Designing a minibinder against a Collierbacteria protein

The surface this binder covers is a patch of strands and bordering loops, where exposed hydrophobic side chains lie among charged and polar ones. It belongs to a serine-tRNA synthetase type 1 N-terminal domain-containing protein from Candidatus Collierbacteria. All structures and binding outcomes here are computed rather than measured.

Target sequence: MIDLRQILQDKRNLLDRQLAEAKFTRDHAATPTESHSDKTRQNAEQLMDTLNDAKKKLQSLETGLNKLPPFSNTATANTLITLRTPLGVKNFLLVPDGFGGQTIGDTFLLSVSSTLAQSFLNKKAGYTFSFNGGVYQIIFLNPNK

Starting binder, 91 residues: MDKDLEELLKLGEKLLKDDPKVLKSYEKGMKVIEKAFKDPKSVTKEDREIIRNGFRDFFNYVDKNPLDPKLVKKYIKLHKKVIEKLGDALQ

Here is the predicted structure of the unmutated complex.
């Protein structure tokens, strides 16, 4: 089972650590009369703003996780998919945008908006399709539990 | 045993006769599908993994080896029918 809420929490924890580090840099560069210290403080404040914006974007990812459909024996978000591909049989998890692009174990997290996912979205096991000049087939679907 | 599942098993065994390891993996998967048709509520996530591994090993073997294309095409049609029945049984 691949836990998307845990992945989101790990992203949140990383941003919190980075914010704490940036705050420490800002607070220890707070001697206002030194030109070098002023640039260091300004850079730390800009990093904090960037990290806070990233944290706000994580909230929208949580909303996407609240909308995940239940398993329906179709290639939908949060479904484990075994695909026959020209390069062999591969395992994917369909994920909301923002979670894709990494491999966990033998499973690649494939964003639902990707061109590959769009070729088989909402289809059943057995579905055959063409993608980038190759032939693909959904050979099995599993719930992500 | 379901008629489509029985035919899928026999055809798979024919296609896999030269690889005992893949044949064993495949037969384990087919046995779990038979269990699923008889008692779908007994099917565990480990059981689903056994089915997935059987099909993965089968299609990897078939795609790497020079087998009769008419038999492979027949298998693919049966696979689709069996997988649809399995999905219905496990709903």
């Amino acid at each position: 089972m691949i836990d998307l809420r845990q992945i989101l929490q790990d992203k949140r924890n990383l941003l919190d650590r980075q914010l704490a580090e940036a705050k420490f840099t800002r607070d220890h560069a707070a001697t206002p009369t030194e030109s070098h210290s002023d640039k260091t403080r300004q850079n730390a404040e800009q990093l904090m703003d960037t990290l806070n914006d990233a944290k706000k974007k994580l909230q929208s990812l949580e909303t996407g996780l609240n909308k995940l459909p239940p398993f329906s024996n179709t290639a939908t978000a949060n479904t484990l998919i075994t695909l026959r591909t020209p390069l062999g049989v591969k395992n994917f998890l369909l994920v909301p945008d923002g979670f894709g692009g990494q491999t966990i174990g033998d499973t690649f997290l494939l964003s639902v908006s990707s061109t590959l996912a769009q070729s088989f979205l909402n289809k059943k096991a057995g579905y055959t399709f063409s993608f980038n000049g190759g032939v693909y087939q959904i050979i099995f679907l599993n719930p992500n539990k | 045993m379901d008629k489509d599942l029985e035919e899928l098993l026999k055809l798979g065994e024919k296609l896999l006769k030269d690889d005992p390891k893949v044949l064993k993996s495949y037969e384990k998967g087919m046995k779990v599908i038979e269990k699923a048709f008889k008692d779908p509520k007994s099917v565990t996530k480990e059981d689903r993994e056994i089915i997935r591994n059987g099909f993965r090993d089968f299609f990897n073997y078939v795609d790497k080896n020079p087998l009769d294309p008419k038999l492979v095409k027949k298998y693919i049609k049966l696979h689709k029918k069996v997988i649809e029945k399995l999905g219905d049984a496990l709903q």

The binder meets the target through its third and fourth helices. Each mutant is built on, and compared with, the best design so far, called the incumbent. Mutations always refer to the binder.

Mutant 1. What verdict would you give Ile76 to Asp, Ile83 to Ser and Gly87 to Leu? Prediction: very unfavourable; binding drops sharply. All three lie on helix 4, where Ile83 rests against target Ala125 and Phe140 and the Gly87 backbone hydrogen-bonds to target Asn73. No reliable pose emerges, perhaps because serine gives up hydrophobic surface while leucine crowds a close approach.

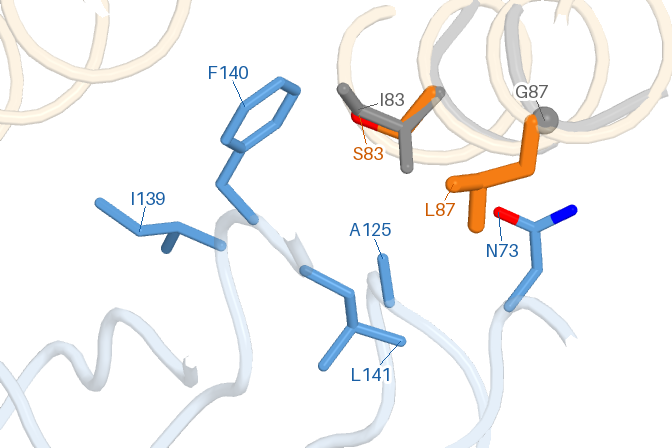
Ile83 to Ser and Gly87 to Leu, overlaid on the incumbent's pose near target Asn73, Ala125 and Phe140, with old side chains gray, new ones orange and target residues blue. Each close-up shows one of several predicted models, with close polar atoms joined by dashes; the text counts only contacts that most of the models share.

Mutant 2. Do Arg48 to Ala and Asn60 to Leu make the binder stick better? Prediction: no, they make binding much worse. On helix 3, Arg48 lies against target Asn142 and Pro143, and Asn60 hydrogen-bonds to the backbone of target Val89. Alanine has little reach and leucine's side chain cannot hydrogen-bond, so either could explain why the complex becomes uncertain.

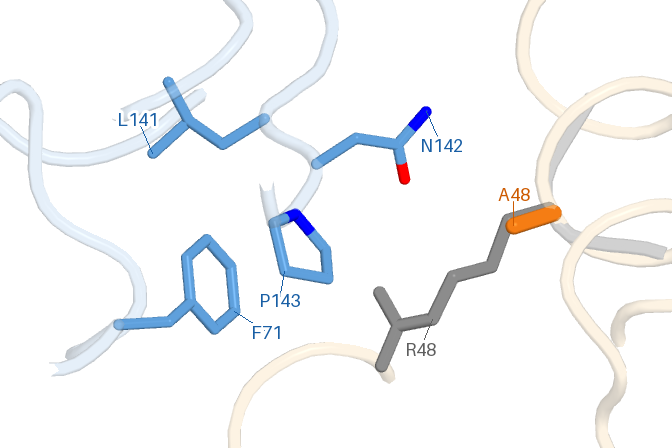
Arg48 to Ala, overlaid on the incumbent's pose near target Asn142 and Pro143.

Mutant 3. Is binding enhanced by Ser42 to Gly, Ile76 to Lys and Gln91 to Ala? Prediction: no, greatly diminished. Loop residue Ser42 has no lasting contact, Ile76 grazes target Arg84 and Gln137, and terminal Gln91 grazes target Ser72 and Asn73. Such light contacts hardly explain the lack of a dependable pose, though Lys76 may repel target Arg84.

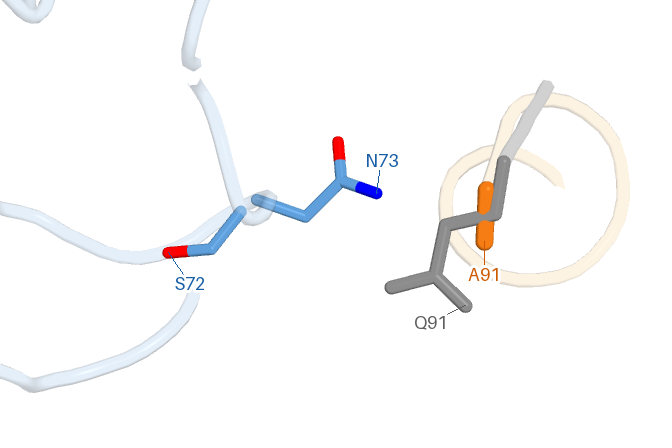
Gln91 to Ala, overlaid on the incumbent's pose near target Ser72 and Asn73.

Mutant 4. Consider Asn60 to Phe with Gly87 to Thr. Do they raise, lower or preserve binding? Prediction: they lower it greatly. Phe60 loses the hydrogen bond to target Val89 and only brushes it and Gly88. Thr87 leans on target Asn73 without the former backbone bond. Light packing seems a poor exchange for two hydrogen bonds.

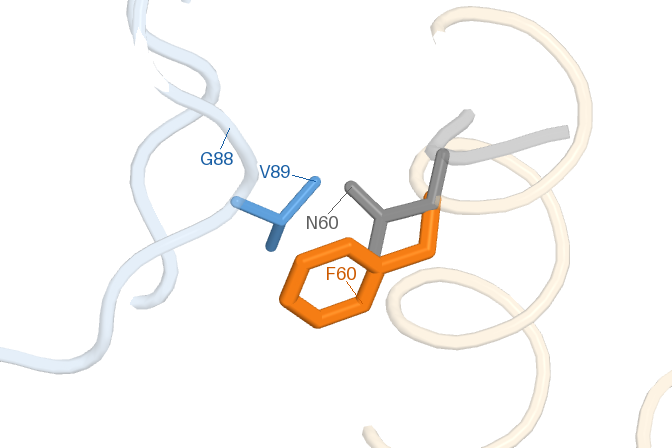
Asn60 to Phe beside target Gly88 and Val89.

Mutant 5. If Phe55 to Asp with Asn60 to Ser were built, would it beat the incumbent? Prediction: probably not; it would fall far short. Phe55, on helix 3, sits against target Phe140, a poor neighbour for a carboxylate. Serine may also be too short to reach the backbone of target Val89. The mutant finds no convincing placement.

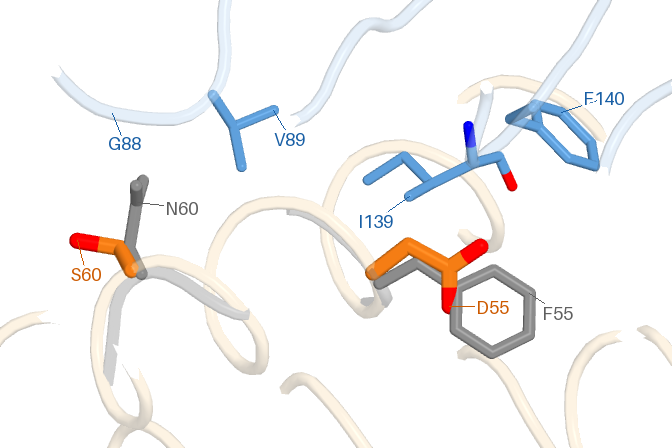
Phe55 to Asp and Asn60 to Ser, overlaid on the incumbent's pose near target Val89 and Phe140.

Mutant 6. How would you judge Lys45 to Asp, Phe59 to Ile and Ile83 to Leu? Prediction: very unfavourable; binding falls steeply. On helix 3, Lys45 hydrogen-bonds to the backbone of target Lys145, and Phe59 covers target Arg84 and Ile139. Positions 59 and 83 stay hydrophobic, yet the docking is unresolved. Shape may matter, or the charge reversal may be responsible.

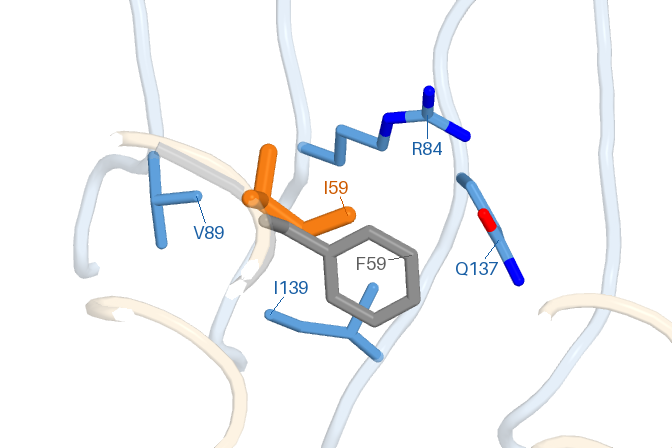
Phe59 to Ile, overlaid on the incumbent's pose near target Arg84 and Ile139.

Mutant 7. Do Lys45 to Arg, Arg56 to Ala and Phe59 to Asp improve the binder's hold? Prediction: no, they weaken it greatly. Position 45 keeps its charge, but alanine removes the side chain resting on target Val89, and aspartate cannot replace a ring against target Ile139. Lost packing plausibly explains why no trustworthy pose appears.

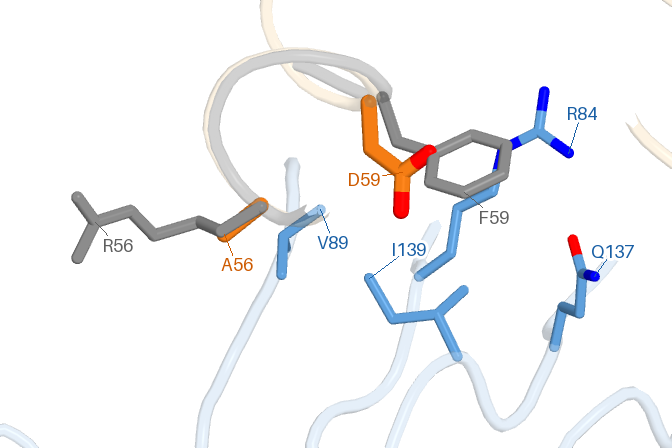
Arg56 to Ala and Phe59 to Asp, overlaid on the incumbent's pose near target Arg84, Val89 and Ile139.

Mutant 8. Is binding enhanced by Arg48 to Tyr, Phe59 to Tyr and Asp63 to Trp? Prediction: no, severely diminished. Asp63, on helix 3, forms a salt bridge with target Arg84, which tryptophan cannot make. That loss, or crowding among the new rings, may be why the binder has no clear position.

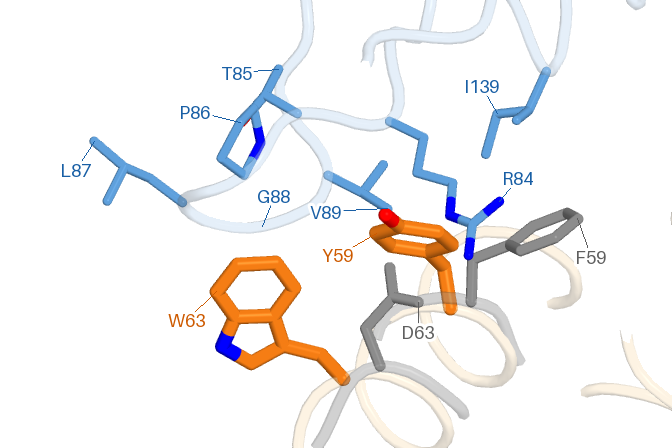
Phe59 to Tyr and Asp63 to Trp, overlaid on the incumbent's pose near target Arg84 and Ile139.

Mutant 9. Consider Arg52 to Tyr, Phe59 to Arg and Gly87 to Ala. Which way does binding move? Prediction: it goes down. In the incumbent, Arg52 on helix 3 touches target Thr82 and Phe140, hydrogen-bonds to target Asn91 and pairs with target Asp106. The mutant docks elsewhere, with Tyr52 on target Arg17, Arg59 on target Glu21 and Phe24, and Ala87 free. The original site seems to have lost too many anchors.

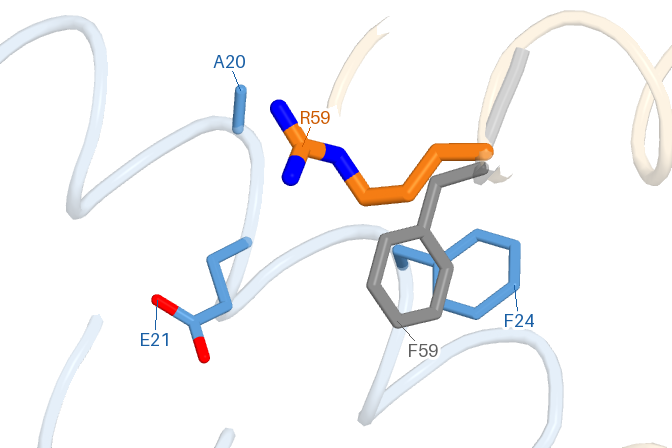
Phe59 to Arg near target Ala20, Glu21 and Phe24, with the old binder overlaid on the mutant's pose.

Mutant 10. Would Ile51 to Gln, Arg52 to His and Asp63 to Val beat the incumbent? Prediction: probably not; they would fall short. Ile51, on helix 3, normally meets target Phe140. The binder again relocates: Gln51 has no steady partner, His52 grazes target Leu14, and Val63 meets target Thr25 and Ala44. Removing a hydrophobic contact and two salt bridges may prompt the move.

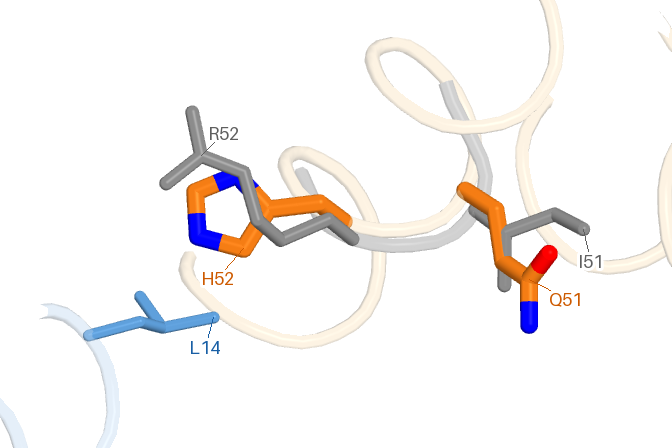
Ile51 to Gln and Arg52 to His near target Leu14, with the old binder overlaid on the mutant's pose.

Mutant 11. What is your verdict on Ile51 to Thr, Phe59 to Trp and Gly87 to Asn? Prediction: very unfavourable; binding drops a long way. Threonine offers target Phe140 less hydrophobic surface, while the other mutations add bulk beside target Ile139 and Asn73. With no reliable pose, their effects cannot be separated.

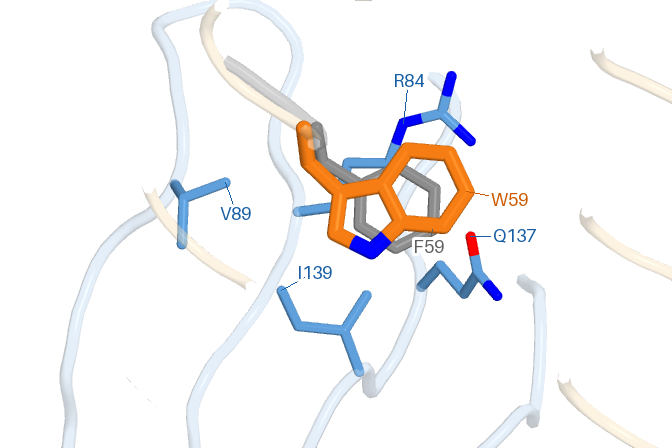
Phe59 to Trp, overlaid on the incumbent's pose near target Arg84 and Ile139.

Mutant 12. Do Phe59 to Tyr, Asn60 to Tyr and Gln91 to Leu make the binder stick better? Prediction: no, they make binding much worse. Tyr59 adds only a hydroxyl, but Tyr60 puts a large ring where a small amide bonds to target Val89. That mismatch could explain the uncertain docking, though neither other mutation is cleared.

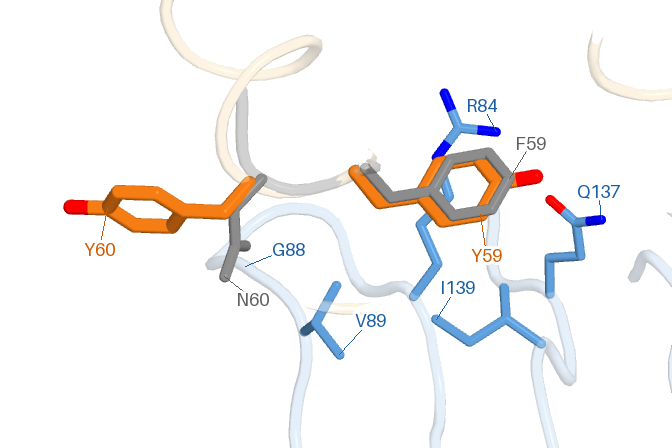
Phe59 to Tyr and Asn60 to Tyr, overlaid on the incumbent's pose near target Arg84, Val89 and Ile139.

Mutant 13. Is binding enhanced by Lys45 to Gln and Ile83 to Val? Prediction: yes, enhanced. Gln45 still touches target Lys145 but now hydrogen-bonds to the backbone of target Pro143. Val83 keeps target Ala125 and releases Phe140, while binder His79 gains a hydrogen bond to target Gln137. Removing a positive charge beside a lysine may help, as may a closer seating of helix 4. This mutant becomes the incumbent.

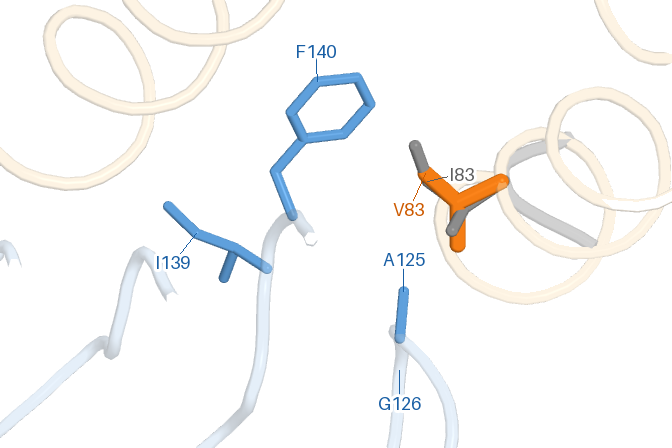
Ile83 to Val beside target Ala125 and Phe140.

Mutant 14. Consider Phe55 to Tyr with Gln91 to Ala. Do they raise, lower or preserve binding? Prediction: they lower it. Tyr55 stays on target Phe140, Ala91 meets target Phe71, and binder Arg48 and Arg52 pick up polar contacts. However, binder His79 and Gly87 lose their hydrogen bonds to target Gln137 and Asn73, suggesting that helix 4 sits less well.

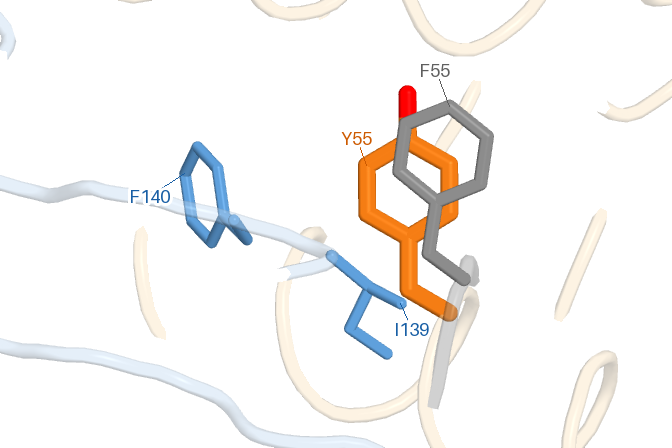
Phe55 to Tyr beside target Ile139 and Phe140.

Mutant 15. If Leu16 to Ala, Arg56 to Ile and Ile76 to Glu were built together, would they beat the incumbent? Prediction: most likely, yes. Position 16, on helix 1, stays clear of the target. Ile56 keeps target Val89 and takes over Thr82 from binder Arg52, while Glu76 turns a glancing contact with target Arg84 into a salt bridge. Binder Glu49 and Gln91 gain hydrogen bonds to target Asn142 and Ser72. Packing and charge pairing may both contribute, and all three mutations enter the incumbent.

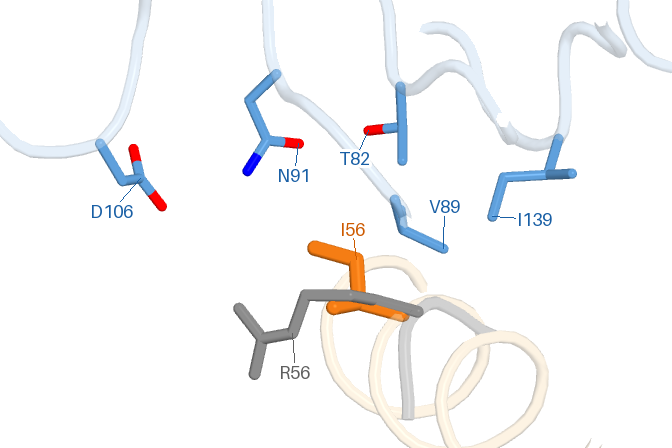
Arg56 to Ile beside target Thr82 and Val89.

Mutant 16. What verdict would you give Glu7 to Lys and Leu90 to Gln? Prediction: neutral; binding is about flat. Position 7, on helix 1, has no steady contact either way, and Gln90, on helix 4, only brushes target Asn73. Binder Arg48 trades target Asn142 for Phe71, Phe140 and Leu141, apparently without net benefit. The incumbent stays.

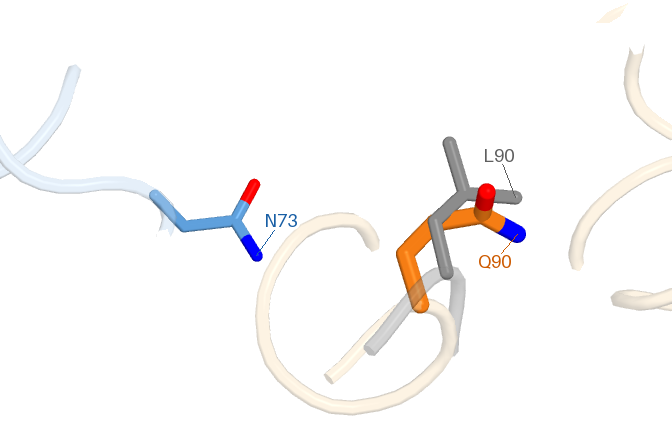
Leu90 to Gln beside target Asn73.

Mutant 17. Do Arg48 to Leu, Leu90 to Gln and Gln91 to Ala tighten the binder's hold? Prediction: no, binding stays roughly where it was. Leu48 keeps target Asn142 and Pro143 and adds Lys145. Gln90 hydrogen-bonds to that lysine, and it and Ala91 reach target Phe71. Binder Gln45, Glu49, Arg52 and position 91 lose hydrogen bonds, so gains and losses seem to cancel.

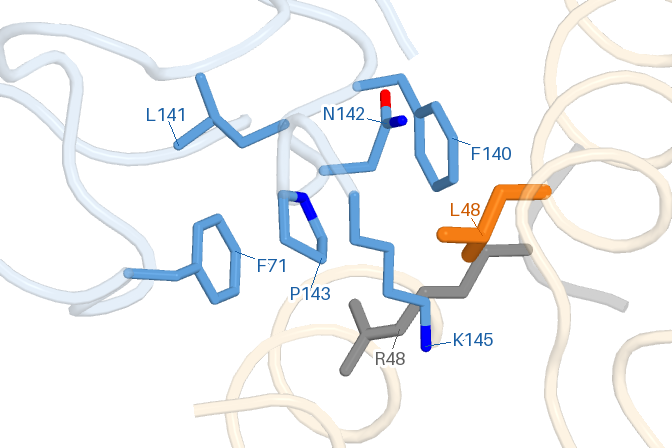
Arg48 to Leu beside target Asn142, Pro143 and Lys145.

The overall best is mutant 15, carrying Lys45 to Gln, Ile83 to Val, Leu16 to Ala, Arg56 to Ile and Ile76 to Glu. It is predicted to bind far better than the starting design, with a confidently modelled interface.

Final binder: MDKDLEELLKLGEKLAKDDPKVLKSYEKGMKVIEKAFKDPKSVTQEDREIIRNGFIDFFNYVDKNPLDPKLVKKYEKLHKKVVEKLGDALQ

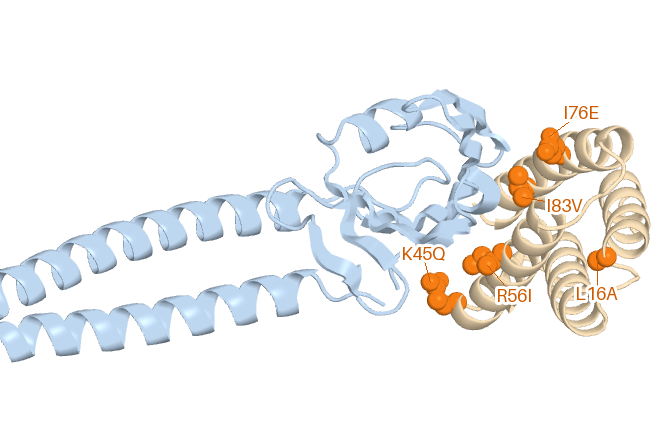
The final complex, with the target pale blue, the binder pale orange and side chains that differ from the start as orange spheres.

What does this target want? No mutation appears alone, so the lessons are inferences. The predictions favour a hydrophobic centre: binder Ile51, Phe55 and Leu86 around target Phe140, Phe59 against target Ile139 and Arg84, and compact branched side chains at 56 and 83 against target Val89 and Ala125.

Around that centre, they favour acidic side chains at binder 63 and 76 for target Arg84, and arginine at 52 for target Asn91 and Phe140. Binder Gln45, Asn60 and His79 supply hydrogen bonds to the target's backbone, while Gly87 bonds through its own backbone to target Asn73. Binder positions 48, 90 and 91 appear more flexible.

The predictions argue against replacing binder Phe59 or Asn60, adding a side chain at 87, putting polar groups at 51 or 55, or giving up Arg52 or Asp63. Every mutant that does so is predicted to bind worse.